Q: The target is an IrrE N-terminal-like domain-containing protein from Spirosoma, possibly just one domain of it: MVPELQGTPASVDPLTGTMLVSAQWWNSASFDERLFVLLHECGHLEAQGGEFEADRWALDTYAQKGYSLKGAVLAFTHIMPFTTTEQYQRGTALLRQALQLQHSPTGSNR

The binder is a nanobody, numbered sequentially along its chain, and it starts as: DVQLQESGGGLVQAGGSLRLSCAASGSLLILLHVGWWRQAPGKEREFVARINLDGETKLADSVKGRFTISIDSAENTLALQMNRLKPEDTAVYYCFAWYLELYWGQGTQVTVSS

Computed backbone of the complex, before any changes:
Amino acid sequence: MVPELQGTPASVDPLTGTMLVSAQWWNSASFDERLFVLLHECGHLEAQGGEFEADRWALDTYAQKGYSLKGAVLAFTHIMPFTTTEQYQRGTALLRQALQLQHSPTGSNR
Amino acid sequence: DVQLQESGGGLVQAGGSLRLSCAASGSLLILLHVGWWRQAPGKEREFVARINLDGETKLADSVKGRFTISIDSAENTLALQMNRLKPEDTAVYYCFAWYLELYWGQGTQVTVSS
């Protein structure tokens, strides 16, 4: 892991697929914070979309693997600075997705 | 749904102060975020200040040291105290709340004359 990233916990180099993670952040992050961030960055590679698609992919993967959807949402709200309308739109989309996944007949808790 | 209604806007001279209030239909203390955004003519809405559920506050750099955000739990109102106002603070100020969705008030105009 790299020692420090400027103001962000992680990033993915789109040219190499290399993931960079702040060591300081990583050492203090919770399990769900670490996992959601890693899956979000993997989502950039897998979905090849913007921030919303990476978030969606990460939460879908959370559900598929049986991890706590509530844990993912709490991790997101702790990580995100929420100083732009886009960040609130991402949070809202994630909350709606989590609610949808919880009420699905084939949701993560089957 | 959360219903939000702002009050306290108006015209003030540069260097002056103004206090905005926001009344909510439900308890402000259970919302994930409550706060204020503003929109100047021809610009996108921008973050001003918020209070998180745990009581932590955040202010935009442009207003730090001049604005203070608080909740009056007895009155269930959110307040924004704005001091040392500048013409660039002129905007429509929106109260907002975030729970499962993002809720906005209708806005209140603040005009700072030079």
């Amino acid at each position: 892991m790299v020692p420090e990233l400027q103001g962000t916990p992680a990033s993915v180099d789109p040219l190499t697929g290399t993931m960079l993670v702040s060591a300081q952040w990583w050492n203090s992050a919770s399990f769900d914070e670490r996992l959601f961030v890693l899956l979000h960055e993997c989502g950039h590679l897998e979905a090849q979309g913007g921030e919303f698609e990476a978030d969606r992919w990460a939460l879908d993967t959370y559900a598929q693997k049986g991890y706590s959807l509530k844990g993912a949402v709490l991790a997101f709200t702790h990580i995100m600075p929420f100083t732009t309308t886009e960040q609130y739109q991402r949070g809202t989309a994630l909350l709606r997705q989590a609610l949808q996944l919880q009420h699905s007949p084939t949701g993560s808790n089957r | 749904d959360v219903q939000l209604q702002e009050s306290g806007g108006g015209l003030v001279q540069a260097g002056g102060s103004l206090r905005l209030s926001c009344a909510a239909s439900g308890s402000l203390l259970i919302l994930l975020h409550v706060g204020w955004w503003r929109q100047a003519p021809g610009k996108e809405r921008e973050f001003v200040a918020r209070i998180n559920l745990d009581g932590e506050t955040k202010l935009a750099d442009s207003v730090k040291g001049r604005f203070t955000i608080s909740i009056d739990s007895a009155e269930n109102t959110l307040a924004l105290q704005m001091n040392r106002l500048k013409p660039e603070d002129t905007a429509v100020y929106y109260c907002f709340a975030w729970y499962l969705e993002l809720y906005w008030g209708q806005g209140t105009q603040v005009t700072v004359s030079s």

How does it sit?

A: Every structure here is modelled, and every verdict on binding is a prediction from the modelled interface, not a measurement. The nanobody covers a target loop, Pro81 to Thr84, and the helix after it. Binder His33, Trp37, Phe96, Trp98 and Leu102 gather around target Tyr88, with His33 hydrogen-bonding to it. Along the loop, binder Arg50 hydrogen-bonds to the backbone, while Phe47 and Lys58 lie against target Thr83. Binder Glu101 forms a salt bridge with target Arg96.

Q: The first candidate makes two CDR3 substitutions, F96Y and Y99I. Binder Phe96 rests on target Tyr88, and binder Tyr99 grazes target Leu95. What happens?

A: Predicted affinity is lower, so the start remains the running best. No reliable pose emerges, leaving no contacts to explain why.

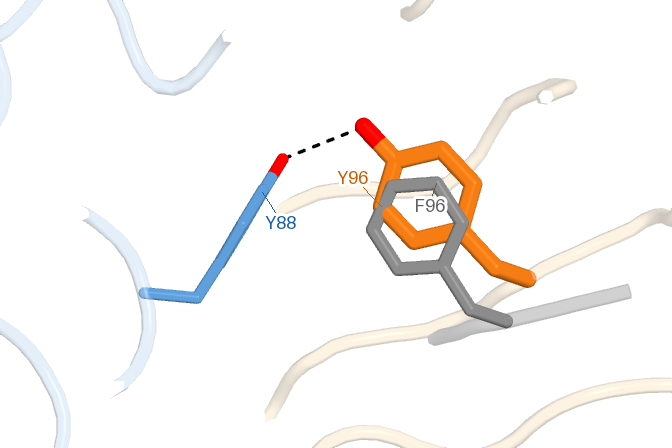
F96Y beside target Tyr88, with the old side chain gray, the new one orange and target residues blue. Dashes in these pictures mark polar contacts in a single prediction; the text follows the consensus of the predictions, so the two can differ.

Q: What about L53D with L102I? Binder Leu53 has no steady contact, and Leu102 lies against target Tyr88.

A: This scores above the start and becomes the running best. Ile102 still meets Tyr88, and Asp53 stays clear of the target. The branched isoleucine may fit the helix better, but the contacts don't show which substitution helps.

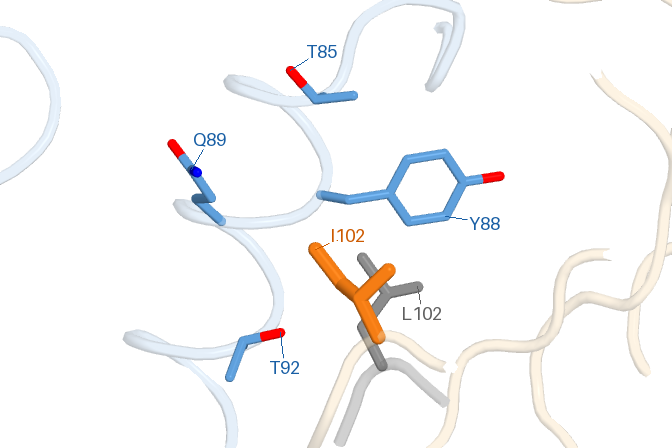
L102I with target Thr85, Tyr88, Gln89 and Thr92.

Q: Next are K58L and E101G. Binder Lys58 leans on target Thr83, and Glu101 pairs with target Arg96.

A: Together they are predicted to be harmless, with no real gain, and neither is kept. Leu58 only brushes target Pro81 and Thr83. Gly101 gives up the salt bridge, while binder Ile102 gains contact with target Gln89. The salt bridge seems dispensable, perhaps because water competes for exposed charges.

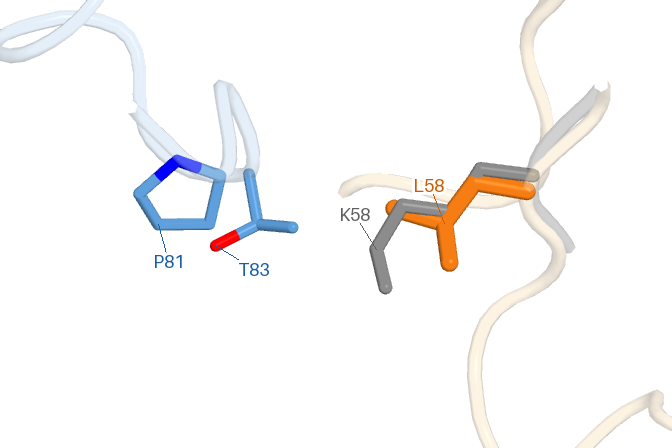
K58L near target Pro81 and Thr83.

Q: And E101G with L29S? That replaces the same salt-bridging glutamate and a CDR1 leucine with no steady contact.

A: Predicted affinity is higher, and both substitutions enter the running best. Ser29 stays off the target, Gly101 skims target Thr92 and Arg96, and binder Ile102 again reaches Gln89. Glycine may let CDR3 settle against the helix, though Ser29 could also contribute.

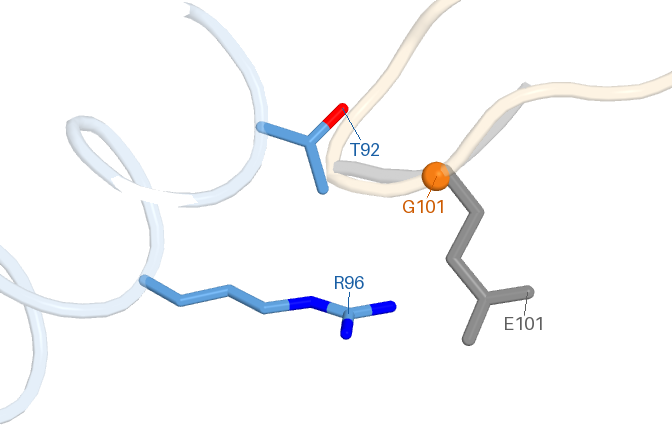
E101G near target Thr92 and Arg96.

Q: How do L32V and K58I fare? Binder Leu32 now touches target Leu95, and Lys58 still meets Thr83.

A: The candidate scores below the running best and is dropped. Neither new residue holds a steady contact. Both are shorter and branch near the backbone, so they probably lack the reach.

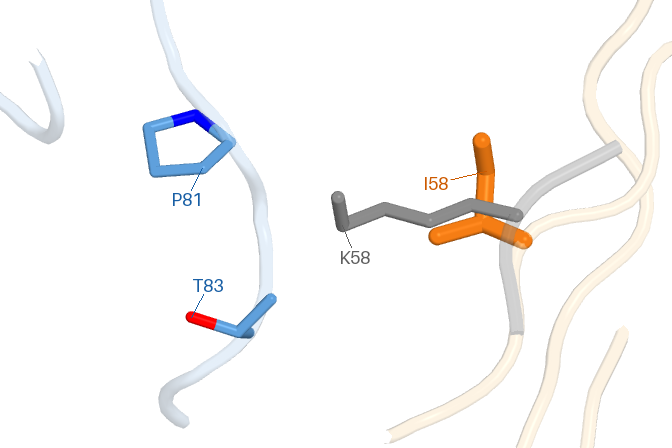
K58I near target Pro81 and Thr83.

Q: Take R50Q with K58F. Binder Arg50 hydrogen-bonds to the backbone of target Pro81 and Phe82, and Lys58 sits on neighboring Thr83.

A: These are predicted to be very harmful, and the running best stands. The complex has no dependable pose. Arginine can donate hydrogen bonds to several backbone carbonyls, so losing it is a plausible cause, but Phe58 may share the blame.

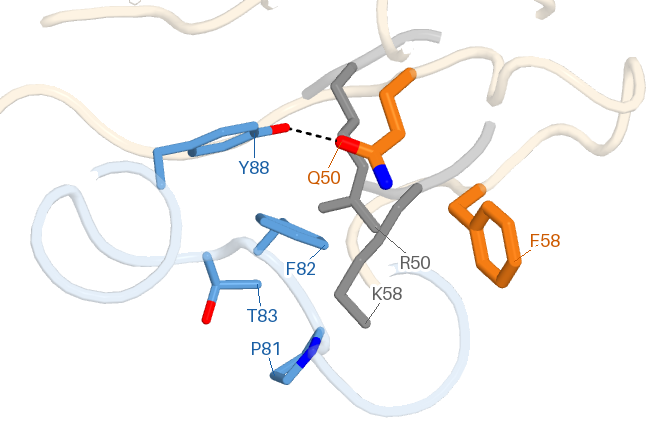
R50Q and K58F with target Pro81, Phe82, Thr83 and Tyr88.

Q: What of H33N and G101D? Binder His33 contacts target Phe82 and Tyr88, hydrogen-bonding to the latter, while Gly101 lightly touches Thr92 and Arg96.

A: Predicted affinity is much lower, so both are discarded. Asn33 keeps the Tyr88 contacts but loses Phe82, and binder Arg50 loses its bond to Phe82 too. Asp101 restores a salt bridge to target Arg96, yet binder Leu100 loses its backbone hydrogen bond to that arginine and its contact with target Leu99. New contacts, binder Asp53 to target His78 and binder Lys58 to target Pro81, apparently cannot compensate.

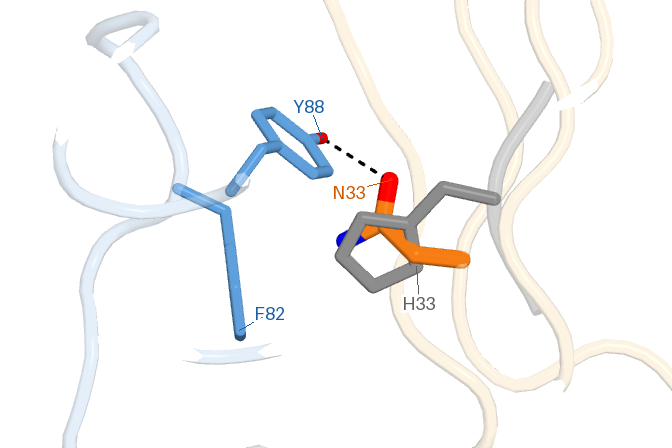
H33N with target Phe82 and Tyr88.

Q: Another candidate combines L31Y, N52D and D54E. None of the old residues touches the target steadily.

A: It scores above the running best and takes its place, with all three substitutions. Binder Glu54 just reaches target His78, while Tyr31 and Asp52 make no steady contact. An acidic group near histidine might help, but so faint a contact leaves the gain largely unexplained.

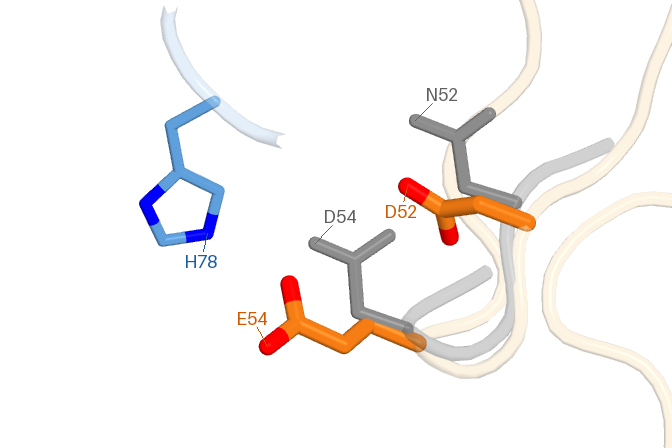
D54E and N52D near target His78.

Q: What follows from Y99V and L100P? Binder Tyr99 now lies on target Leu95. Leu100 contacts Leu95 and Arg96, and its backbone hydrogen-bonds to that arginine.

A: The pair is predicted to be harmful and is not kept. Val99 loses Leu95, as does binder Leu32. Pro100 retains it, but its backbone bonds to target Thr92 instead of Arg96. A smaller side chain and a rigid proline probably loosen the cover over Leu95.

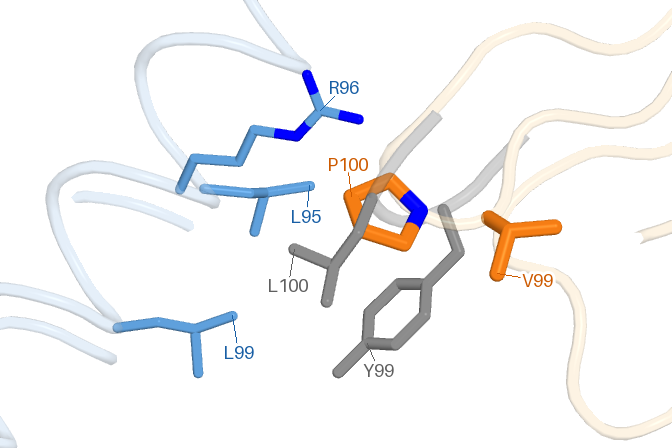
L100P and Y99V with target Leu95, Arg96 and Leu99.

Q: And L32I, F96I and Y99H together? Binder Leu32 and Tyr99 both meet target Leu95, and Phe96 meets target Tyr88.

A: Predicted affinity is lower, leaving the running best in place. Both isoleucines preserve their contacts, and binder Trp98 gains one with target Thr77, but His99 hardly reaches Leu95. The smaller, more polar ring may cover leucine poorly, though no substitution is isolated.

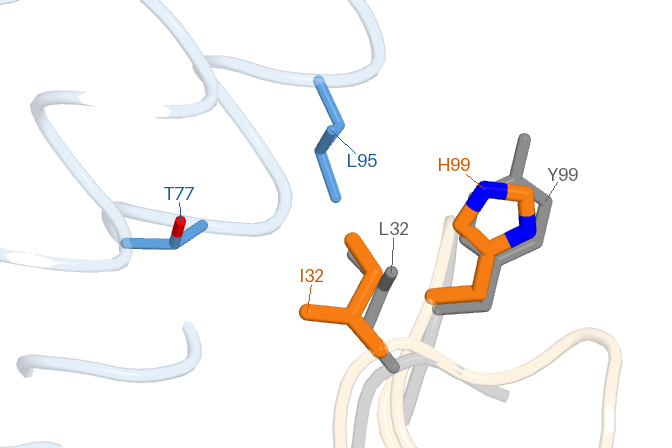
L32I and Y99H with target Thr77 and Leu95.

Q: Suppose F96Y comes with Y99V, changing the binder rings that sit on target Tyr88 and Leu95.

A: That scores far below the running best and is set aside. Tyr96 stays against Tyr88 and adds a hydrogen bond, while Val99 only grazes Leu95. Y99V costs less when paired with L100P, which casts suspicion on Tyr96. Its hydroxyl may be awkward to bury despite the new bond.

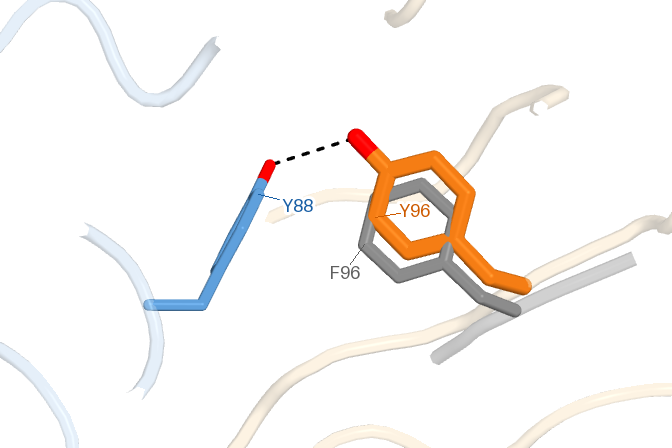
F96Y against target Tyr88.

Q: How about S29D, K58L and I102L? Binder Ser29 has no steady contact, Lys58 meets target Thr83, and Ile102 touches target Tyr88 and Gln89.

A: The combination is predicted to be harmful, so the running best holds. Asp29 remains off the target, Leu58 makes only glancing contacts, and Leu102 keeps Tyr88 but loses Gln89. Thinner packing at both ends of the site is a likely reason.

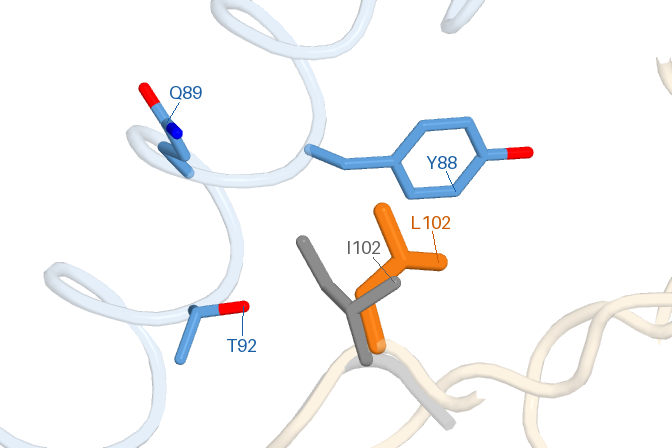
I102L with target Tyr88, Gln89 and Thr92.

Q: Consider L32P, F96L and L100W. Both binder leucines contact target Leu95, Leu100 also holds target Arg96, and Phe96 rests on Tyr88.

A: Predicted affinity is far lower, and none is carried forward. Without a trustworthy pose, the cause is uncertain. Proline could distort CDR1, tryptophan could crowd the helix, or the Phe96 ring could be missed.

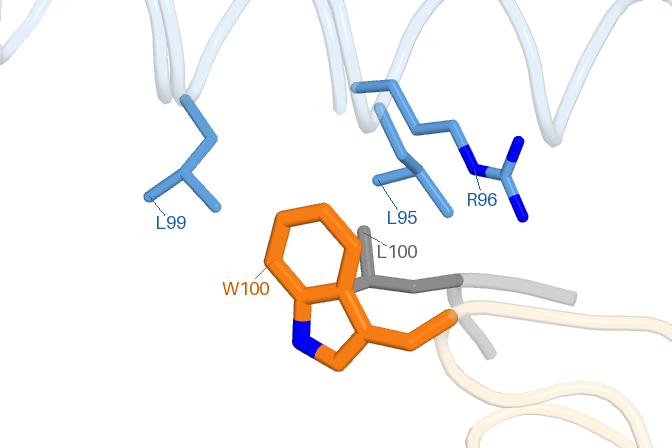
L100W, laid onto the earlier design's pose, with target Leu95, Arg96 and Leu99.

Q: What do H33N, R50Y and G101I do? Binder His33 contacts target Phe82 and Tyr88, Arg50 bonds to the Pro81 and Phe82 backbone, and Gly101 skims Thr92 and Arg96.

A: They are predicted to be strongly harmful and are dropped. Asn33 again holds Tyr88 without Phe82. Tyr50 lies against Pro81 and Phe82 but bonds only to Pro81. Ile101 scarcely touches Arg96, and binder Leu100 loses its backbone bond there. Binder Asp53 gains a bond to target His78 and Trp98 reaches target Thr77, but the losses, which echo those with H33N and G101D, seem to matter more.

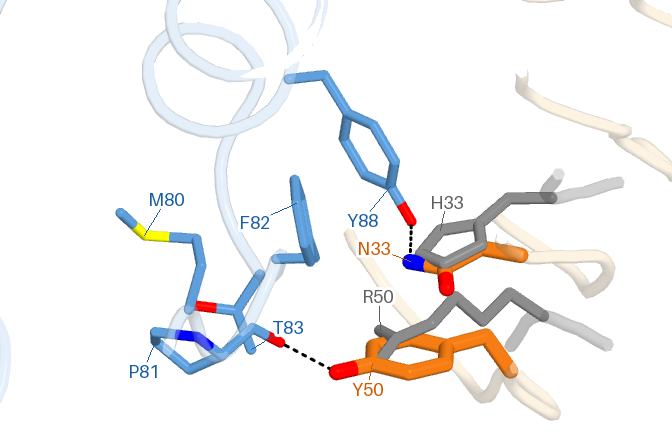
R50Y and H33N with target Met80, Pro81, Phe82, Thr83 and Tyr88.

Q: And F96V with Y99R, replacing the binder's aromatic partners for target Tyr88 and Leu95?

A: This candidate scores below the running best, which stays. Val96 no longer holds Tyr88, and Arg99 just brushes Leu95. Valine is probably too small, and charged arginine a poor match for leucine.

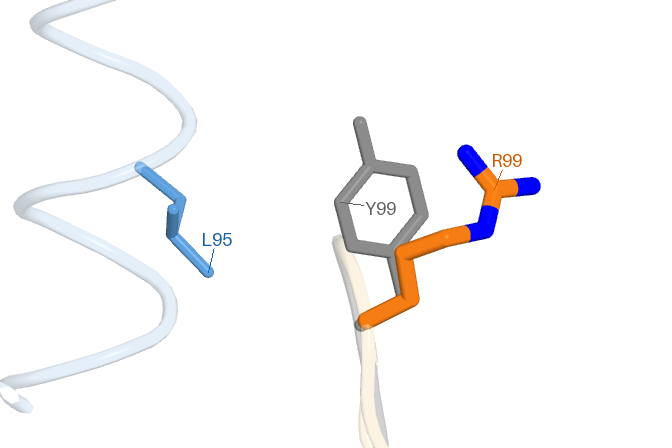
Y99R near target Leu95.

Q: What about Y99F and L100D? Both old binder residues cover target Leu95, and Leu100 also packs against and bonds to target Arg96.

A: Predicted affinity is lower, and neither is kept. Phe99 makes only slight contact with Leu95. Asp100 keeps the backbone hydrogen bond but loses the packing and forms no salt bridge. This spot seems to prefer nonpolar bulk, even beside an arginine.

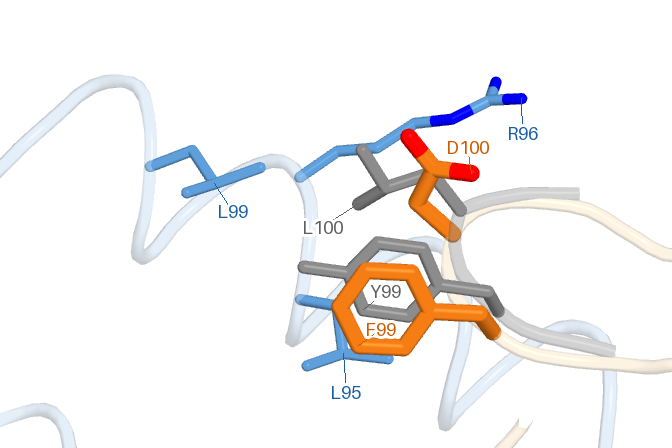
L100D and Y99F with target Leu95, Arg96 and Leu99.

Q: Which design is best overall?

A: The one carrying L29S, L31Y, N52D, L53D, D54E, E101G and L102I. Its predicted affinity is far higher than the start's, with moderate confidence in the modelled interface. Its sequence is: DVQLQESGGGLVQAGGSLRLSCAASGSLSIYLHVGWWRQAPGKEREFVARIDDEGETKLADSVKGRFTISIDSAENTLALQMNRLKPEDTAVYYCFAWYLGIYWGQGTQVTVSS

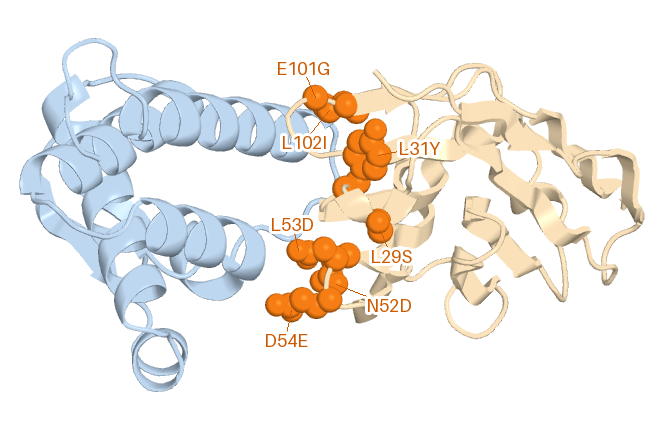
The whole final complex, with the target pale blue, the binder pale orange and side chains that differ from the start as orange spheres.

Q: What does this target want from a binder?

A: The predictions favor a largely aromatic cradle around target Tyr88, built from binder His33, Trp37, Phe96, Trp98 and Ile102. Trp98 also hydrogen-bonds to target Thr92, though neither tryptophan is varied. On the target loop, they favor Arg50 for backbone hydrogen bonds and the long Lys58, alongside Phe47, at Thr83. Target Leu95 is best covered by the bulky binder Leu32, Tyr99 and Leu100. Glycine appears to suit binder position 101, and acidic residues are accepted at binder positions 52 to 54.

The predictions argue against shrinking the side chains around Tyr88 and Leu95, adding a hydroxyl at binder position 96, or putting charge or proline next to Leu95. A salt bridge to target Arg96 looks unnecessary. Because the substitutions come in groups, these preferences are inferences, but a new polar bond repeatedly fails to rescue a candidate that loses packing.